Client: The target is the Lar family restriction alleviation protein from Serratia.
Target sequence: MANSELKPCPFCGGKSTPPENVALYYNPQVWETRCKKCQLIMRGKTKKSLIEAWNRRTSDNEAHHEE
Starting nanobody (the binder), with each chain numbered sequentially: QVQLQESGGGLVQAGGSLRLSCAASERSFSISIVGWFRQGPGKEREFAAAINWSSGRTYYADSVKGRFTISRDNDKNTVYLQMNSLKPDDTAVYYCAANVRYYDRSSGLEMYDIYWGQGTQVTVSS

Backbone model:
Amino acid sequence: MANSELKPCPFCGGKSTPPENVALYYNPQVWETRCKKCQLIMRGKTKKSLIEAWNRRTSDNEAHHEE
Amino acid sequence: QVQLQESGGGLVQAGGSLRLSCAASERSFSISIVGWFRQGPGKEREFAAAINWSSGRTYYADSVKGRFTISRDNDKNTVYLQMNSLKPDDTAVYYCAANVRYYDRSSGLEMYDIYWGQGTQVTVSS
Repeated sequence: MANSELKPCPFCGGKSTPPENVALYYNPQVWETRCKKCQLIMRGKTKKSLIEAWNRRTSDNEAHHEE
Repeated sequence: QVQLQESGGGLVQAGGSLRLSCAASERSFSISIVGWFRQGPGKEREFAAAINWSSGRTYYADSVKGRFTISRDNDKNTVYLQMNSLKPDDTAVYYCAANVRYYDRSSGLEMYDIYWGQGTQVTVSS
């Protein structure tokens, strides 16, 4: 059921819904995935950016945490 | 926009206890779930505990279950992590993170994202 491109939920490790475009009637597009277990929700403006944000688990050399 | 501030880290001997705090700048109704994560030296960031803000349901990694307790204080917009029976392997930077909801004008929809704190160091000596 979970998209093979999505890792387990970053909060609880549960399965997520497949990425879905939730703004089909509007521009710009909005993509969503949600943890079925803990209800964590993430949205992105592209499918790719959503998947990348959901899957981020490490501090790599190119990660920047600017506040 | 949510800002998260962790506190309560420090140096403690094995078998000891610490309580971490994570204070959020937004009111609780804009937060859906808060979690604690940790990253040990040379390791990937890993899940430790989470709490669903509205229901109060809690989730724990197996490595901390029975030793750590996550809780919330809705009036203070604060989440706590009580860490008991600490081991040297618990040494890590501990981050809180929140799943937040905000309005995005460009899409006309509520967006959901994860905001991370800066981290607090916990060091457990043998």
When we speak of structures or binding effects here, we mean what a computer predicts, not what anyone has measured. The first design pairs two mutations, G35→T in CDR1 and D104→R in CDR3. How does it fare?

Consultant: The pair is predicted to be damaging, and the starting design stays the running best. D104 forms a salt bridge with the target's K45, while G35 only grazes the target's F11. The model finds no reliable placement for the new design, so its contacts are unknown. A likely factor is charge: arginine would put a positive group where K45 is already positive. T35 could also contribute, and the two aren't separated.

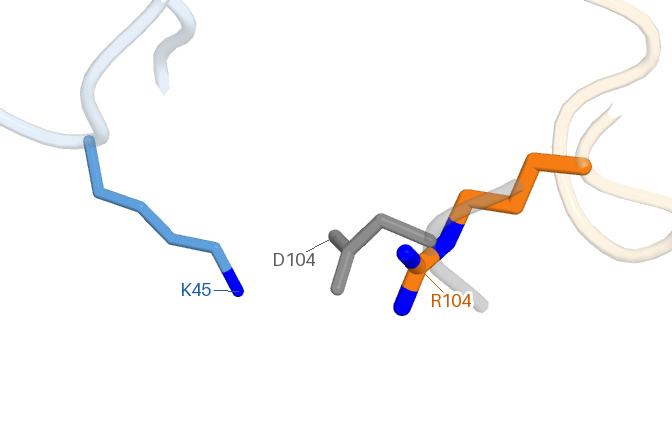
D104→R beside the target's K45, with the variant laid onto the earlier design's pose; the old side chain is gray, the new one orange and the target blue. These views use one predicted model apiece and draw its polar contacts as dashes; the text counts only contacts that most of the models share.

Client: Next is a single mutation in CDR3, N99→W. What happens when a small polar side chain becomes a large aromatic one?

Consultant: This design ranks lower, so N99 stays. In the running best, N99 packs against the target's L40, and its side chain hydrogen-bonds to the backbone of I41. With tryptophan, the predicted pose is no longer trustworthy. The probable reason is that tryptophan is too bulky for the space and can't replace asparagine's amide.

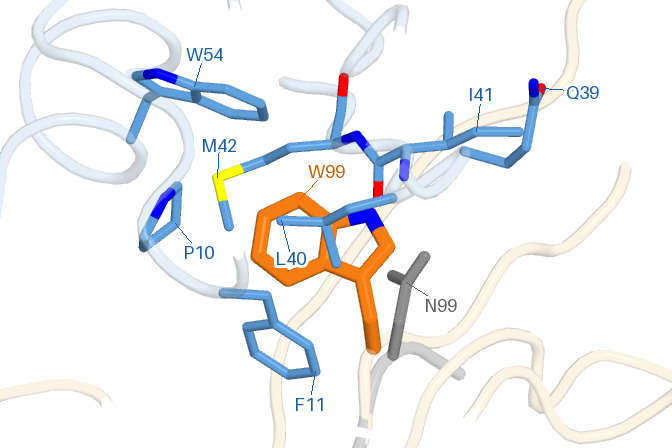
N99→W near the target's L40 and I41, with the variant laid onto the earlier design's pose.

Client: Now G35→D in CDR1 together with Y112→N in CDR3?

Consultant: That combination is predicted to be strongly damaging, and neither mutation is kept. Y112 lies across the target's I41, M42 and R43, and pairs backbone to backbone with R43. Once again no dependable pose emerges. One suspicion is that D35 brings a charge close to the greasy F11, but the design can't say how much each mutation costs.

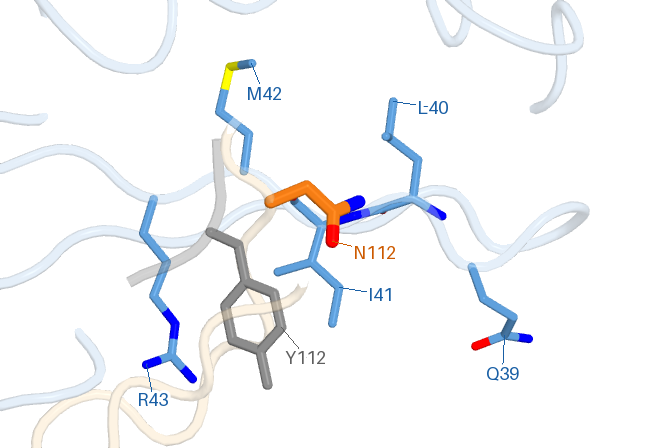
Y112→N near the target's I41, M42 and R43, with the variant laid onto the earlier design's pose.

Client: And if the same two positions both become arginine, G35→R and Y112→R?

Consultant: It ranks far lower than the running best, which is unchanged. The model can't place this binder with confidence either. R112 would bring a positive charge towards the target's R43, and R35 would put a long charged chain where glycine has none. Either could plausibly hurt; the pair doesn't tell us which does.

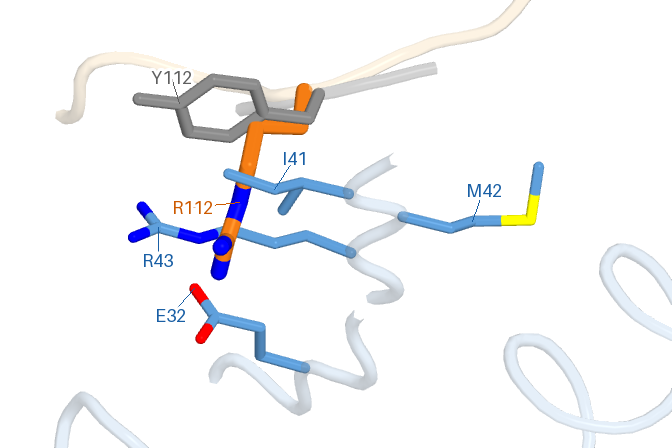
R112 in place of Y112, near the target's I41, M42 and R43, with the variant laid onto the earlier design's pose.

Client: What about two gentler mutations, I33→V in CDR1 and E110→Q in CDR3?

Consultant: Both are tolerated together: the design ranks level with the running best, and isn't carried forward. V33 still packs on the target's F11, C38 and L40, as I33 does. Position 110 reaches R43 through the binder's own backbone, which probably explains why changing its side chain leaves that bond intact. The unchanged N52 also gains a side-chain hydrogen bond to the backbone of C38, without a visible benefit in rank.

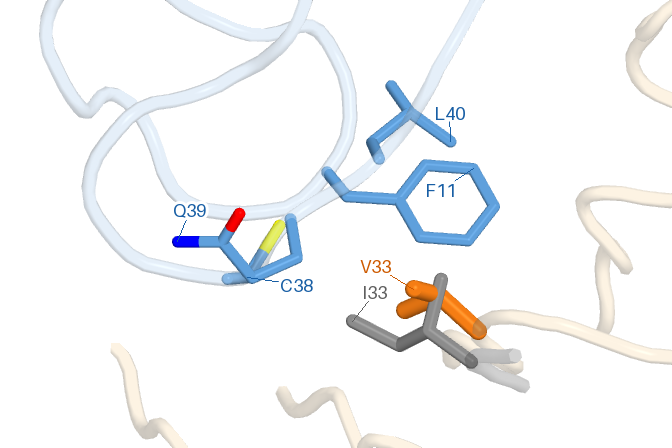
I33→V against the target's F11, C38 and L40.

Client: Then D104→E and Y112→S, both in CDR3?

Consultant: No real change is predicted, so the running best stands. E104 keeps the acid, and with it the salt bridge to the target's K45. S112 loses the packing on M42 and R43 but still touches I41, gains a side-chain hydrogen bond to I41's backbone, and keeps the backbone pairing with R43. Elsewhere, Y59 and S106 lose their hydrogen bonds to K37 and K45. The kept salt bridge and pairing may offset those losses.

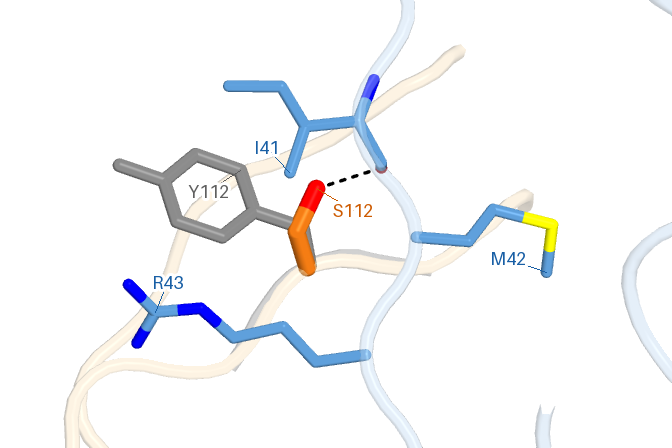
Y112→S beside the target's I41, M42 and R43.

Client: The next design has S106→R and L109→G, also in CDR3. Does it hold up?

Consultant: It does, ranking about even with the running best, though it doesn't replace it. S106 hydrogen-bonds with the target's K45; R106 instead sets a like charge near it. L109 packs on A23 and V30, whereas G109 has almost nothing to offer and only skims L24. The whole pose shifts: the binder's R45 now packs on the target's R57, while Y59 loses its contact with C12 and its bond to K37. The contacts alone don't explain why the rank holds.

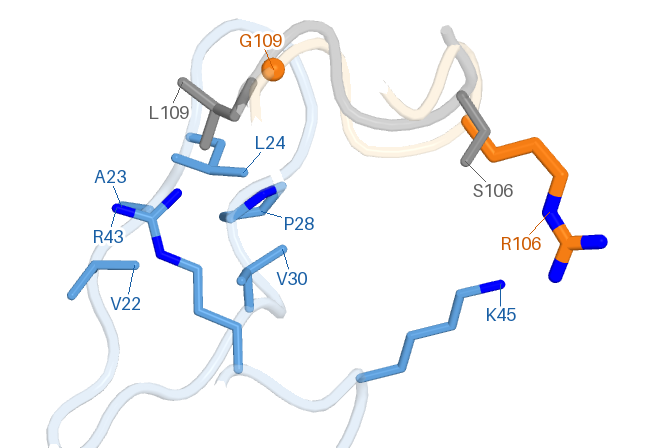
S106→R and L109→G, with the target's A23, L24, V30 and K45 among the residues drawn.

Client: Now E110→D with I114→W, again in CDR3?

Consultant: This one is predicted to be damaging, and both mutations are dropped. I114 nestles against the target's F11, L40 and M42, while E110 contributes its backbone bond to R43. The new design has no pose worth trusting. Tryptophan's extra bulk at 114 is a reasonable suspect, but D110 came with it and can't be cleared.

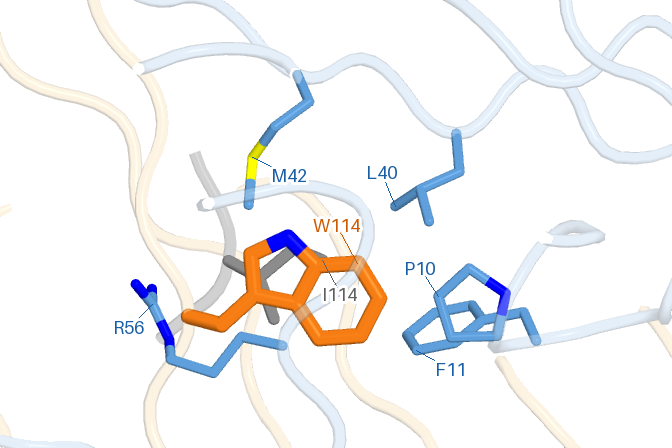
I114→W near the target's F11, L40 and M42.

Client: S106→D and E110→I come together next. Any effect?

Consultant: Practically none: the design is tolerated, and the running best remains. D106 makes only slight contact with the target's K45, where S106 had a hydrogen bond. I110 keeps the backbone bond to R43, as Q110 did, consistent with a bond that doesn't depend on the side chain.

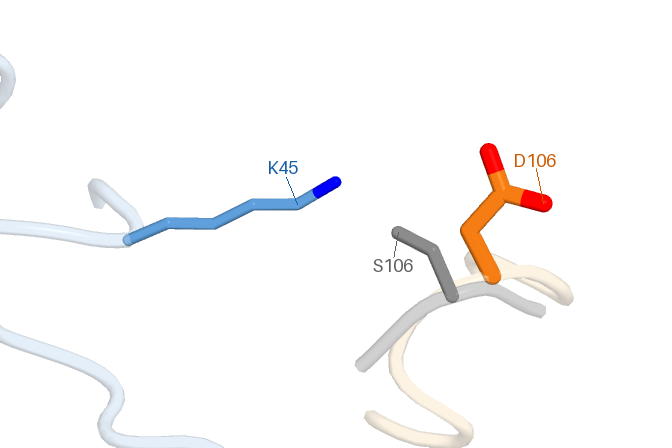
S106→D near the target's K45, with the old binder laid onto the new pose.

Client: What do I33→L in CDR1 and Y59→M in CDR2 do as a pair?

Consultant: They are predicted to be advantageous, and both carry forward into a new running best. L33 covers the same F11, C38 and L40 on the target as I33 did. M59 gives up the tyrosine's contacts with C12 and K37 and its hydrogen bond to K37's backbone, keeping only C38. The unchanged I114 adds packing on P10. Fewer contacts at 59 make the gain hard to explain, and the pair doesn't show which mutation matters.

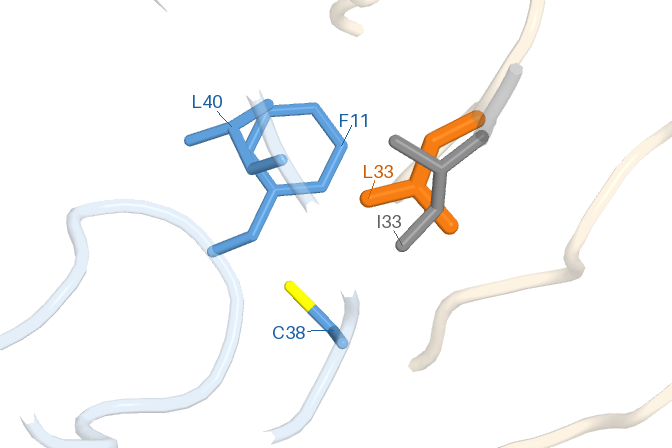
I33→L against the target's F11, C38 and L40.

Client: E110→I returns, this time with Y115→R at the end of CDR3. Where does that land?

Consultant: It ranks higher, so I110 and R115 both join the running best. I110 again keeps the backbone bond to the target's R43, and position 115 has no steady target contact before or after. The contacts therefore don't account for the improvement. I110 brought no gain when paired with D106, but that was in an earlier background, so R115 can't simply take the credit.

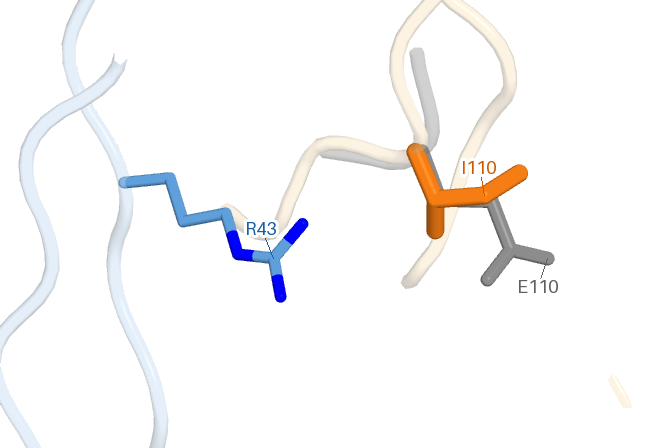
E110→I beside the target's R43.

Client: Y112→F, alone, removes just the tyrosine's hydroxyl. Does that matter?

Consultant: Apparently not. The mutation is tolerated, with no gain to carry forward. F112 packs on the target's I41, M42 and R43 exactly as Y112 does, and the backbone pairing with R43 survives. The hydroxyl seems dispensable, presumably because the ring and backbone supply the contacts.

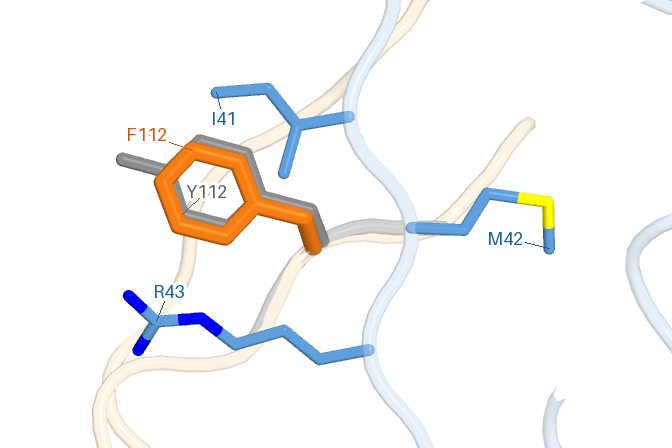
Y112→F over the target's I41, M42 and R43.

Client: Then S32→I in CDR1 and N52→H in CDR2?

Consultant: Together they are predicted to be advantageous, and both enter the running best. N52 merely brushes the target's C38, but H52's side chain hydrogen-bonds to C38's backbone and packs on Q39. Those new contacts offer a plausible reason for the gain. I32 has no steady contact with the target, yet its contribution isn't tested separately.

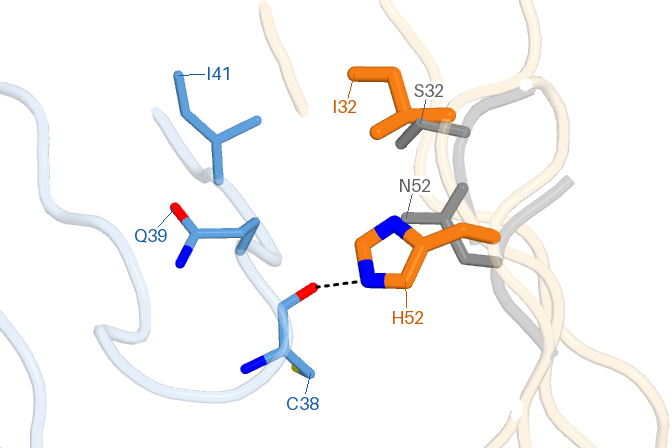
N52→H and S32→I, with the target's C38, Q39 and I41.

Client: A50→L is a single mutation in CDR2. What does the larger side chain do?

Consultant: It ranks higher and becomes part of the running best. A50 makes no steady contact, whereas L50 packs on the target's F11 and C38. As the only mutation here, it earns the credit. The likely reason is that a longer greasy side chain covers more of a greasy patch.

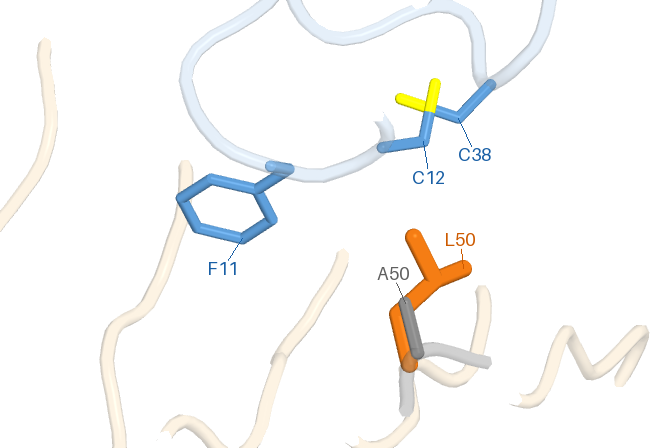
A50→L near the target's F11, C12 and C38.

Client: What of D104→W and Y112→L, both in CDR3?

Consultant: They are predicted to be damaging, so the running best keeps D104 and Y112. W104 still packs on the target's K45 but has no charge with which to form the salt bridge. L112 retains the packing on I41, M42 and R43 and the backbone pairing. The lost salt bridge is the clearest change, though L112 may also play a part.

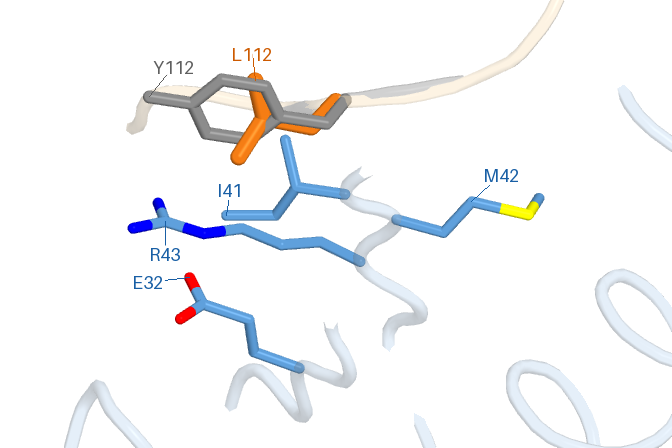
Y112→L over the target's I41, M42 and R43.

Client: Suppose H52→N reverses the earlier CDR2 mutation while S107→Y is added in CDR3?

Consultant: The two are tolerated as a pair, and the running best retains H52 and S107. N52 has no steady contact, so the bond to the target's C38 and the packing on Q39 disappear. Y107, however, packs on P28, Q29 and K45 and hydrogen-bonds to Q29's backbone, where S107 hardly made contact. A loss and a gain may be cancelling out.

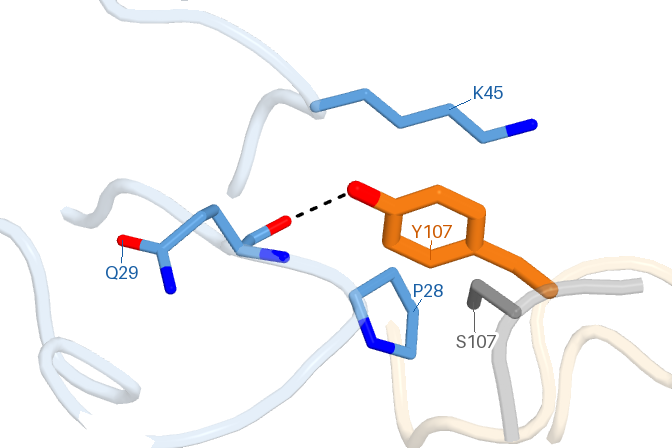
S107→Y beside the target's P28, Q29 and K45.

Client: Next, L33→Y in CDR1 with Y112→E in CDR3?

Consultant: This design ranks far lower, and the running best is untouched. L33 packs on the target's F11 and L40, and Y112 on I41, M42 and R43. No convincing pose survives the double mutation. Y33 may be too large or too polar for its greasy surroundings, but E112 could be equally responsible.

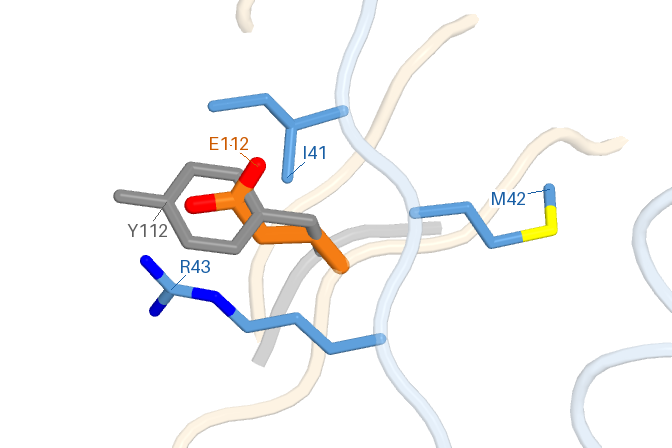
Y112→E near the target's I41, M42 and R43, one of two mutations in this design.

Client: And R57→S in CDR2 with D113→G in CDR3?

Consultant: Little changes: both are tolerated, and neither is adopted. The binder's residue 57 has no steady target contact as arginine or as serine. D113 lightly touches the target's I41 and M42, and G113 only I41. With so little contact to lose, a flat result is unsurprising.

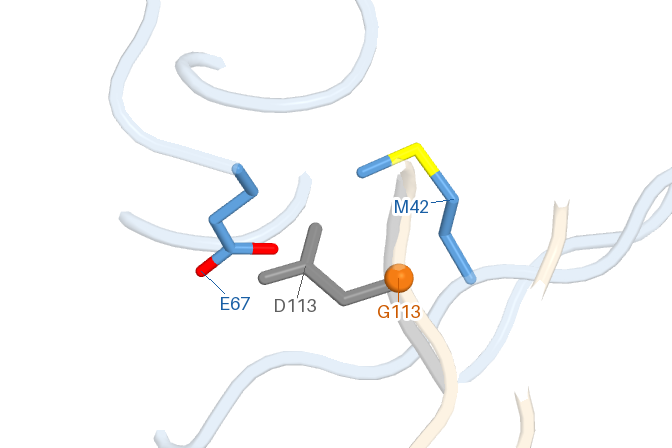
D113→G, with the target's M42 and E67.

Client: Finally for CDR1, L33→I restores the original residue, alongside S106→Y in CDR3. What then?

Consultant: It ranks about the same, so L33 and S106 stay. I33 packs on the target's F11 and L40 just as L33 does, probably because the two are similar in size and greasiness. Y106 loses the hydrogen bond to K45 without finding a steady contact, at no evident cost.

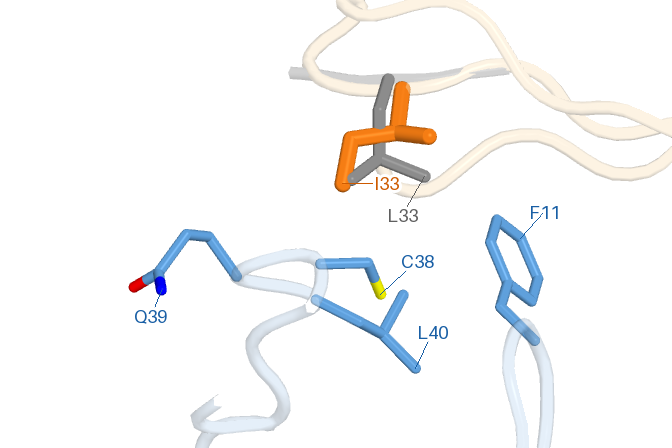
L33→I against the target's F11, C38 and L40.

Client: So which design finishes on top?

Consultant: The one completed by A50→L. It carries S32→I, I33→L, A50→L, N52→H, Y59→M, E110→I and Y115→R, and is predicted to rank far higher than the start.
Final nanobody: QVQLQESGGGLVQAGGSLRLSCAASERSFSIILVGWFRQGPGKEREFAALIHWSSGRTMYADSVKGRFTISRDNDKNTVYLQMNSLKPDDTAVYYCAANVRYYDRSSGLIMYDIRWGQGTQVTVSS

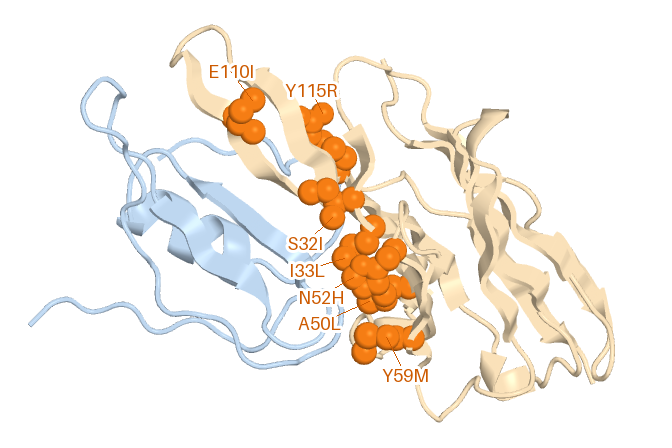
The whole final complex, with the target pale blue, the binder pale orange and the side chains that differ from the start as orange spheres.

Client: What does this target want from a binder?

Consultant: The predictions favor a greasy core around the target's F11, C38 and L40, met by F37, F47, L50, A97, I114 and residue 33. Leucine at 50 has the clearest support. At 33, valine, isoleucine and leucine all fit, while tyrosine appears only in a poor pair.

Around that core, keep N99, whose side chain reaches I41's backbone; tryptophan there ranks lower. Keep an acid at 104 for K45: glutamate is tolerated, while arginine and tryptophan appear in damaging pairs. At 112, tyrosine and phenylalanine are interchangeable, and serine passes in company. Asparagine, arginine, glutamate and leucine all sit in lower-ranking pairs, so they're risky rather than proven faults. Histidine at 52 adds useful-looking contacts, though its benefit isn't isolated.

Position 110 mainly offers its backbone, so glutamine and isoleucine both work; aspartate is unresolved. Position 106 is forgiving, as its bond to K45 seems expendable. Be wary of adding any side chain at G35, since threonine, aspartate and arginine all appear in losing pairs, and of placing tryptophan at 114, which has the same caveat.